Interviewer: The target is a NIPSNAP domain-containing protein from Trypanosomatidae: MLRLCARHLGDAKSASHVYELRTYVVAPEKYDSFHQLSMKYMPQRPCIGICQGCWTVQLGGVNQYIQIWRYENLKHRYDCRKQVEQDQEWLRTYVKPADDMMISKSNTLLRLVYREGNASTQSYKYLMQVSPHKEVELSGPSATLAATFQVIVGEEEGKYIHLVKGHKLDDVIPVTPTLGCSSKIMGPVRWSSTMNCLWR

The starting nanobody, numbered sequentially, is: QVQLQESGGGLVQAGGSLRLSCAASGSTSSIIMMGWYRQAPGKQRELVAVISPRGTYYADSVKGRFTISRDNAKNTVYLQMDSLRPEDTAVYYCNAVALIGFFEEYWGQGTQVTVSS

Backbone model:
Amino acid sequence: MLRLCARHLGDAKSASHVYELRTYVVAPEKYDSFHQLSMKYMPQRPCIGICQGCWTVQLGGVNQYIQIWRYENLKHRYDCRKQVEQDQEWLRTYVKPADDMMISKSNTLLRLVYREGNASTQSYKYLMQVSPHKEVELSGPSATLAATFQVIVGEEEGKYIHLVKGHKLDDVIPVTPTLGCSSKIMGPVRWSSTMNCLWR
Amino acid sequence: QVQLQESGGGLVQAGGSLRLSCAASGSTSSIIMMGWYRQAPGKQRELVAVISPRGTYYADSVKGRFTISRDNAKNTVYLQMDSLRPEDTAVYYCNAVALIGFFEEYWGQGTQVTVSS
Repeated sequence: MLRLCARHLGDAKSASHVYELRTYVVAPEKYDSFHQLSMKYMPQRPCIGICQGCWTVQLGGVNQYIQIWRYENLKHRYDCRKQVEQDQEWLRTYVKPADDMMISKSNTLLRLVYREGNASTQSYKYLMQVSPHKEVELSGPSATLAATFQVIVGEEEGKYIHLVKGHKLDDVIPVTPTLGCSSKIMGPVRWSSTMNCLWR
Repeated sequence: QVQLQESGGGLVQAGGSLRLSCAASGSTSSIIMMGWYRQAPGKQRELVAVISPRGTYYADSVKGRFTISRDNAKNTVYLQMDSLRPEDTAVYYCNAVALIGFFEEYWGQGTQVTVSS
């Protein structure tokens, strides 16, 4: 699938947007239930922020979900969160059950440094690397840098987060561990189609 | 894949009204959210309004003056713009988010809105 409209956004200007990385650690005995809850309800979330991706961590952490959200600014984020907090059906059906399954939640504020221009709908595996370096060394020609962010607020402030993608897990494994970096290997969450799509 | 076509832009005097349309075609059953953004010359693109099954959202600068709505039979989303001001002058872009295993984002080509004083 082709994202033709990304060119119309003026990719160099998307650096004005703010991004939020959210990390959820789910109780081991509740992980499958959390996954099923998320597959059912997350596409219907009342927040109007644009989700840039949701992943399960396969290596570098266990029972973890990673999400990246894009907002126009912090005011937009505030408005979206207020909308969520005021939606009683959403709180009852998703938030309360989900919170009962989580061990911890954390977030950091990011700014976009780089994003590839031509996204694909192909299924990829990802490496998320937190690094003190703005540049990233790819493991080989089968790996592609999807995006780089800089942490503005939160843990690892000032460091960079690189999202590297490839077709197989072996394509995204760092060839040589880099001092000061930490990494997670992740697979994208594939939500099922829902009957609540806008055009039913 | 999804294609979006905007229409309804043009020149209008301050205080006037204009209605933008965004027709969606292709794999439209996967669309879970649509919206409007705008970009004035020399400024960053900004969110104007969003519609989803769970409701609508408006930027503060247009709240009370603009209304987003939908016509499911025509796979079309509208932006009714009332009480227009010169600062509303911009290219308006339609945006759609589809769920095809994961989120995909689509954009229209844009339609010019010019509000004269």

Designer: Every structure and binding outcome here is a prediction from modelled complexes, not a measurement.

Interviewer: The first step is E105V in CDR3, where the glutamate only grazes target R3 and R70. I'm tempted to drop it. Would that mean missing a better binder?

Designer: No, drop it; predicted binding declines sharply, and no reliable pose emerges. Such faint contacts don't explain the loss, though a negative charge may suit those arginines.

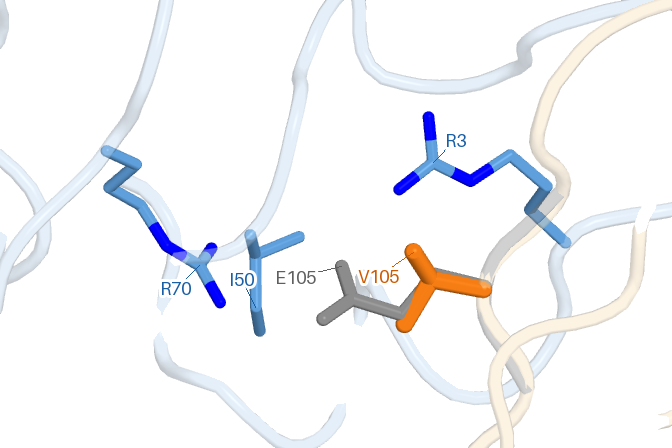
E105V overlaid on the parent pose near target R3, I50 and R70, with the old side chain gray, the new one orange and target residues blue. The close-ups each come from a single predicted structure, whose polar contacts are dashed; only those that persist from model to model count as bonds in the text.

Interviewer: CDR3's F103 rests against target C51 and W191. Does F103W reduce binding?

Designer: No, it increases predicted binding and enters the parent sequence. Tryptophan keeps both contacts, packs against target I48 and hydrogen-bonds to that residue's backbone. The larger ring probably fills this hydrophobic site more fully.

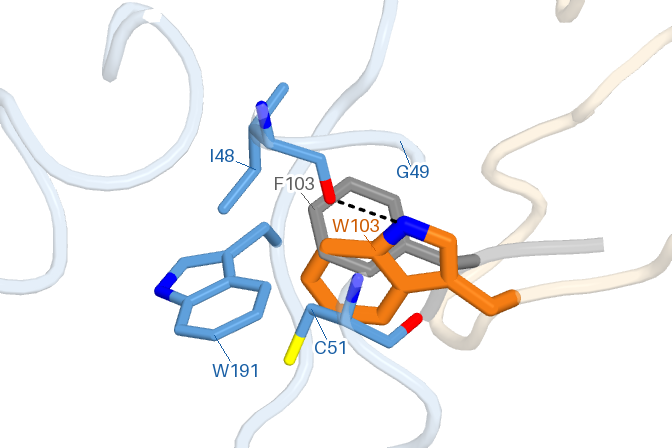
F103W beside target I48, C51 and W191.

Interviewer: Consider S29D+I32E in CDR1. S29 brushes target S193 and C197, and I32 packs against target N196. Does the pair raise, lower or preserve binding?

Designer: It lowers predicted binding. D29 skims C197 and E32 still meets N196, but the pose shifts. Despite new packing elsewhere, binder R54 loses its salt bridges to target D87 and E89. That may be the cost, though neither substitution is isolated.

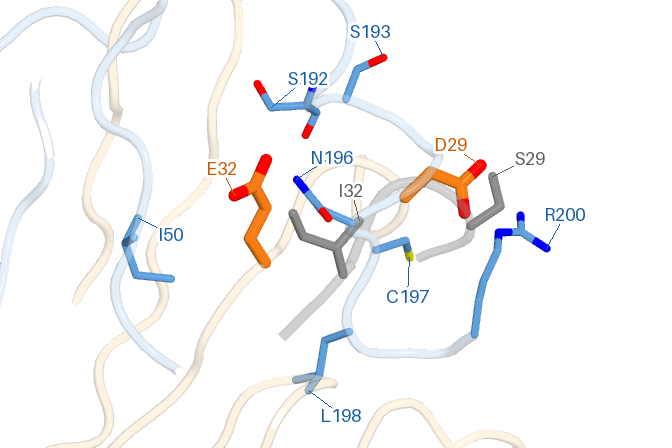
S29D+I32E near target S193, N196 and C197.

Interviewer: S29L+Y57L changes that serine again, plus a CDR2 tyrosine that lies against target H76 and D79 and hydrogen-bonds to D79. Would skipping it lose a better binder?

Designer: No, predicted binding falls steeply, without a trustworthy pose. Leucine lacks the tyrosine's ring and hydroxyl, a plausible cause, but S29L could contribute.

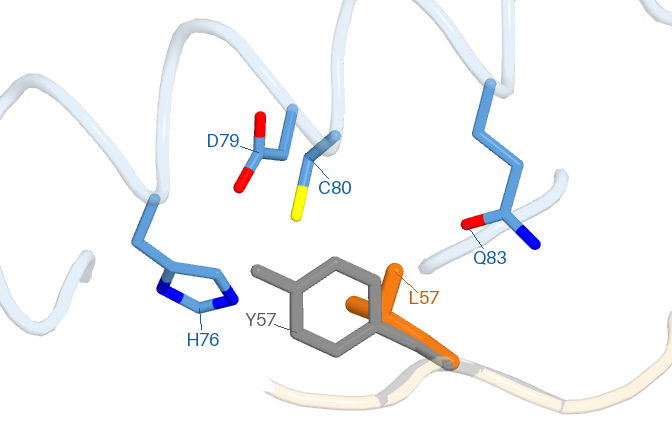
Y57L overlaid on the parent pose near target H76, D79 and Q83.

Interviewer: Binder E105 now forms a salt bridge with target R70. Does E105P reduce binding?

Designer: Yes, greatly in the prediction, and the placement is uncertain. Like valine, proline removes the charge, which suggests the acid matters. It may also strain the backbone.

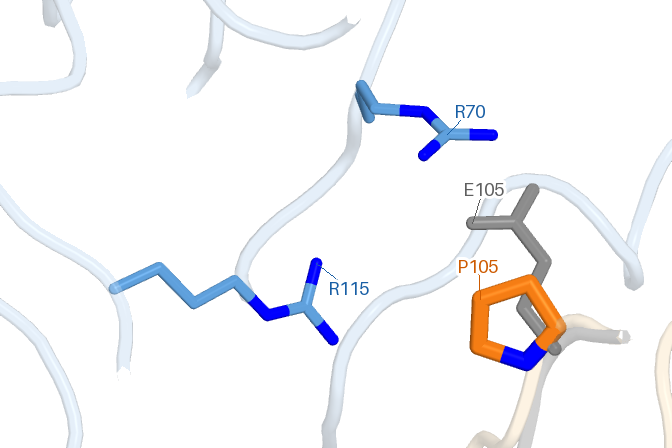
E105P overlaid on the parent pose near target R70 and R115.

Interviewer: Take T56Q in CDR2, where the threonine's backbone hydrogen-bonds to target Q83. Is binding raised, lowered or preserved?

Designer: It is predicted to be lower, with no dependable pose. Glutamine could make the same backbone bond, so the contacts leave this unexplained.

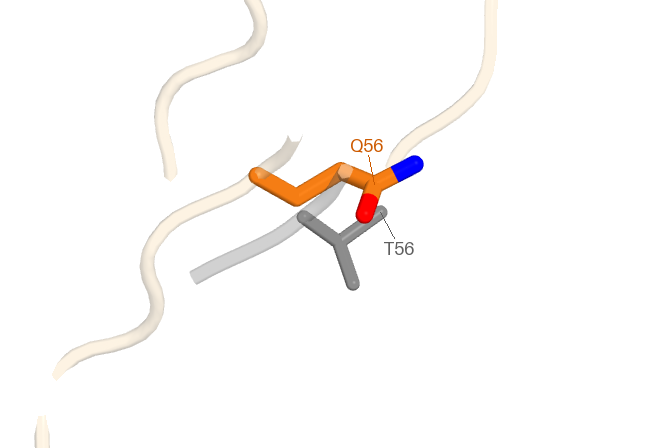
T56Q, with no target residue close enough to draw.

Interviewer: CDR3's G101 only lightly touches target V189, R190 and W191. If I drop G101P, do I miss a better binder?

Designer: Yes, keep it; it is predicted to bind better and joins the parent sequence. Proline packs against R190 and makes a backbone-to-backbone hydrogen bond with W191, while contacts elsewhere rearrange. Replacing flexible glycine probably steadies the loop in a suitable shape.

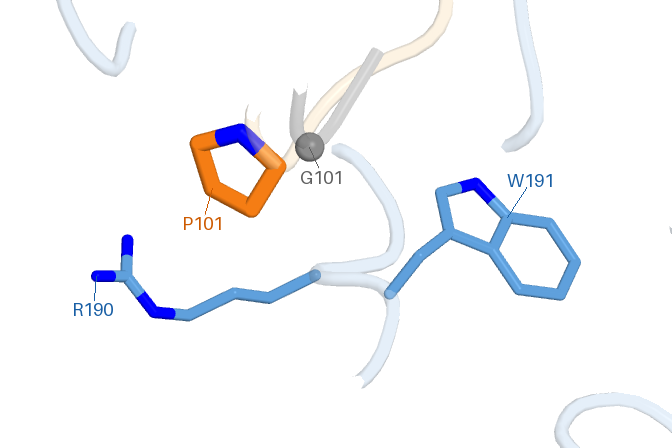
G101P beside target R190 and W191.

Interviewer: P101R+W103Y replaces that proline and the tryptophan lying against target C51 and W191. Does it reduce binding?

Designer: Yes, predicted binding drops heavily, and the model cannot place the binder reliably. Arginine would remove the loop's constraint and bring positive charge near target R190, while tyrosine shrinks the ring. Either could be responsible.

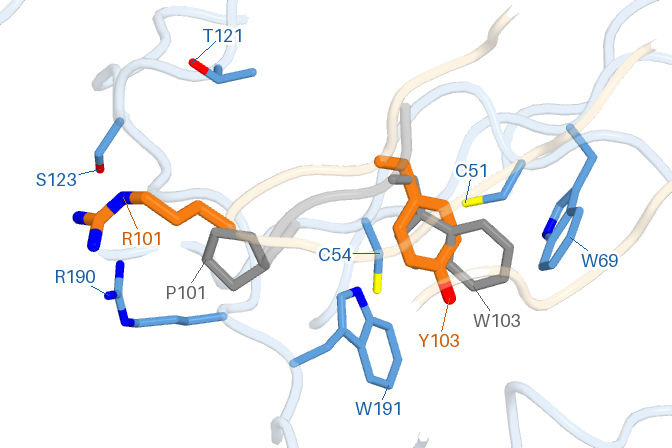
P101R+W103Y overlaid on the parent pose near target C51, R190 and W191.

Interviewer: Consider P53I+L99V. CDR2's P53 packs against target L198, and CDR3's L99 against target P43, W191 and M195. Does binding rise, fall or hold?

Designer: It rises in the prediction, so both enter the parent sequence. Yet I53 only grazes target C197 and L198, and V99 only grazes W191. Binder E105 takes over from V97 in packing against target I50. These contacts don't explain the gain, and neither substitution can take the credit alone.

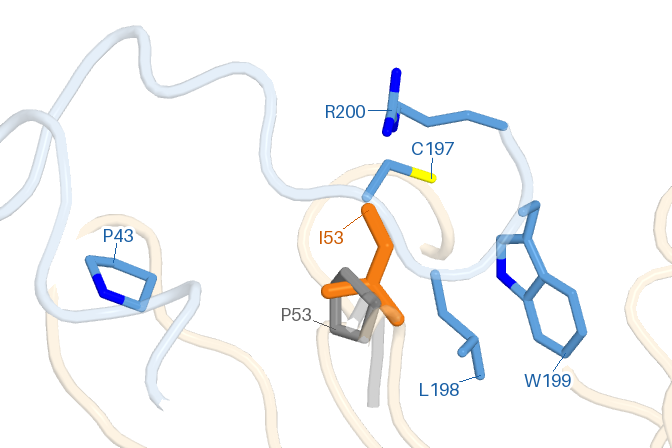
P53I near target P43, C197 and L198.

Interviewer: CDR1's T28 makes a backbone hydrogen bond to target W199, and CDR3's F102 covers target S123, P188, V189 and R190. Would discarding T28Q+F102N cost me a better binder?

Designer: No, predicted binding is far weaker, with no convincing pose. Small, polar asparagine probably cannot replace the ring's broad packing, although T28Q may share the blame.

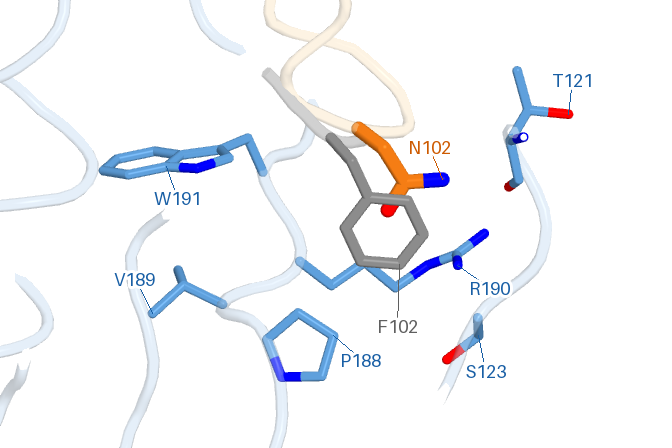
F102N overlaid on the parent pose near target S123, P188, V189 and R190.

Interviewer: Binder Y57 now touches target C47, H76 and D79, still hydrogen-bonding to D79. Does Y57F reduce binding?

Designer: Yes, the predicted loss is large and the pose unreliable. Only the hydroxyl is removed, so its bond to D79 appears important. That also fits the earlier leucine variant.

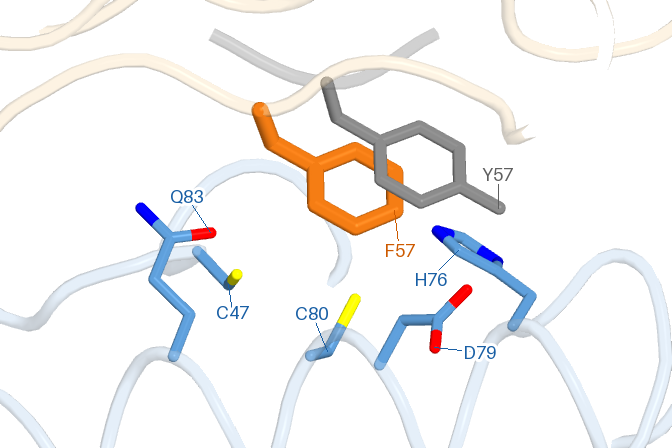
Y57F near target C47, H76 and D79.

Interviewer: Consider M33W+R54Y. CDR1's M33 contacts target I48; CDR2's R54 lies against target Q44 and P46 and forms a salt bridge with D87. Does this raise, lower or preserve binding?

Designer: It lowers predicted binding greatly, leaving the pose in doubt. Tyrosine cannot keep the salt bridge, and tryptophan may crowd the interface, but their effects can't be separated.

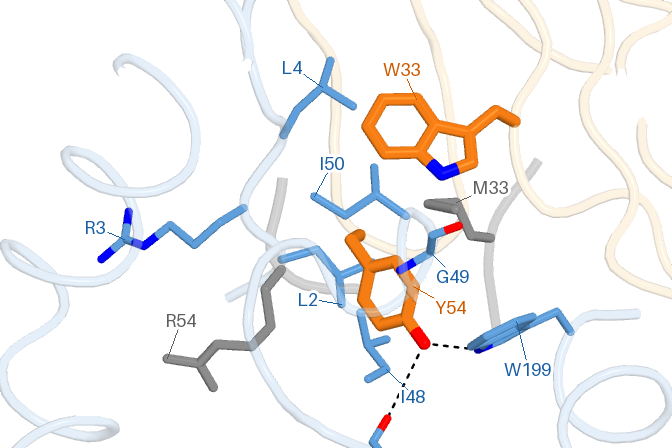
M33W+R54Y with target P43, I48, G49 and I50 among the residues drawn.

Interviewer: Binder W103 now nestles against target I48, C51, W69 and W191. I'm tempted to leave out W103Y on its own. Would I miss a better binder?

Designer: No, predicted binding declines sharply, with no settled pose, so this substitution could account for the P101R+W103Y result. Since phenylalanine was tolerated at the start, size may not be the whole reason. Tyrosine's hydroxyl may be unwelcome among these nonpolar neighbours.

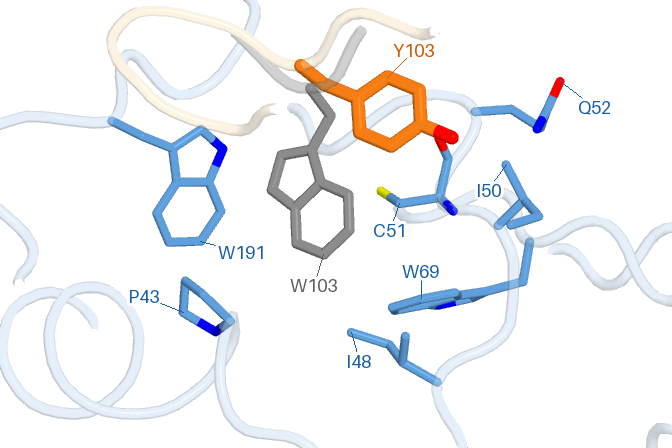
W103Y overlaid on the parent pose near target I48, C51, W69 and W191.

Interviewer: CDR2's S52 makes only glancing contact with target L198. Does S52F reduce binding?

Designer: No, it increases predicted binding and goes into the parent sequence. The ring packs against target P46, C47 and I48, while binder M33 loses contact with I48 and binder R54 with P46. Phenylalanine probably covers this hydrophobic loop better than they did.

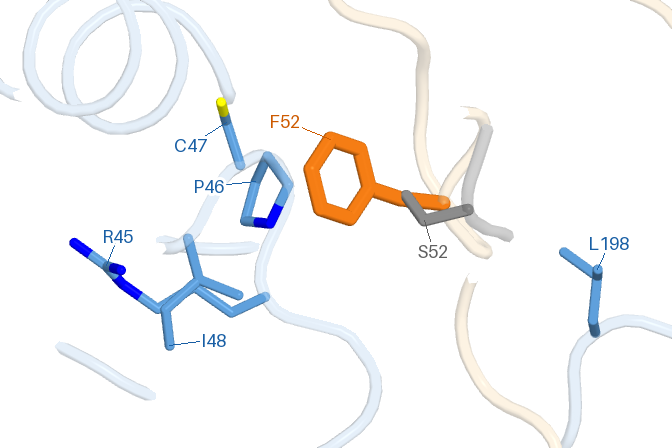
S52F beside target P46, C47 and I48.

Interviewer: Consider E104N in CDR3, where the glutamate hydrogen-bonds to target T121. Does binding go up, go down or hold?

Designer: It goes down in the prediction. Asparagine just brushes target A119, and binder I100 loses its packing against target S193. The shorter, neutral side chain probably cannot sustain the T121 bond.

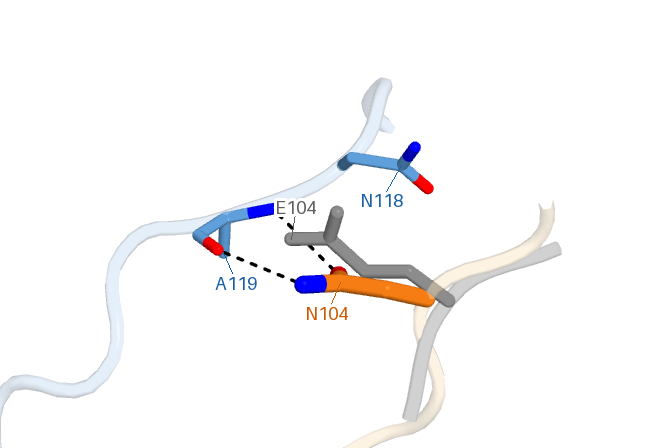
E104N near target N118 and A119, with the old binder overlaid on the new pose.

Interviewer: Binder I53 now packs against target Q44, N196 and C197. Binder E105 touches target I50 and pairs with target R70. Would dropping I53G+E105M mean missing a better binder?

Designer: No, predicted binding is much weaker, and no pose is credible. Glycine gives up the packing and methionine the salt bridge. Neither is isolated, but the result matches the other uncharged replacements of E105.

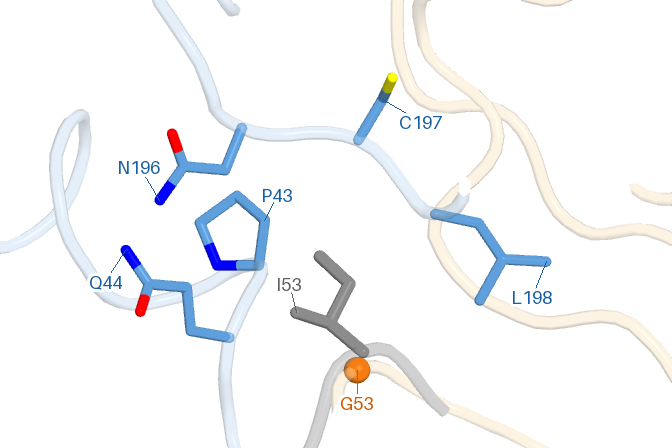
I53G overlaid on the parent pose near target Q44, N196 and C197.

Interviewer: Which design comes out best overall?

Designer: The one carrying S52F+P53I+L99V+G101P+F103W. It is predicted to bind far better than the start, with a confidently modelled interface: QVQLQESGGGLVQAGGSLRLSCAASGSTSSIIMMGWYRQAPGKQRELVAVIFIRGTYYADSVKGRFTISRDNAKNTVYLQMDSLRPEDTAVYYCNAVAVIPFWEEYWGQGTQVTVSS

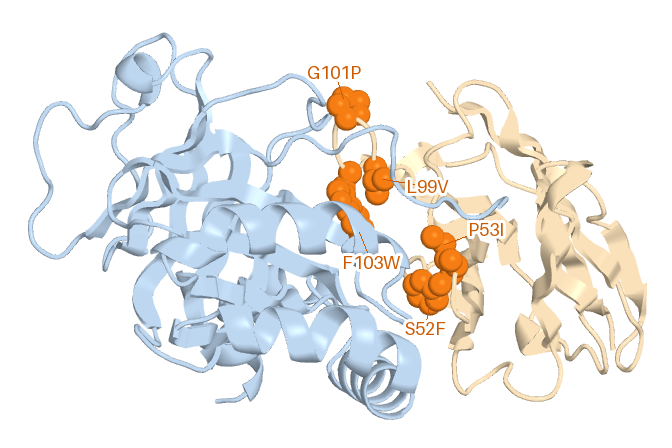
The final complex, with the target pale blue, the binder pale orange and side chains that differ from the start as orange spheres.

Interviewer: What does this target want from a binder?

Designer: The predictions favor large rings on its hydrophobic patches: binder W103 against target C51, W69 and W191, and binder F52 against target P46 through I48. They also favor proline at binder 101, beside target R190 and W191. Binder F102, I53 and V99 belong to the best design, but their evidence comes from paired substitutions. Binder I31, M34 and nearby framework residues hold target L198 and W199 in the model, though no step tests them.

Among polar contacts, the predictions favor binder Y57's hydroxyl for target D79, binder E105's charge for target R70 and binder E104's reach to target T121. Binder R54 is probably worth keeping for target D87. They argue against removing those groups, against tyrosine at binder 103 or glutamine at 56, and against the acidic pair at 29 and 32.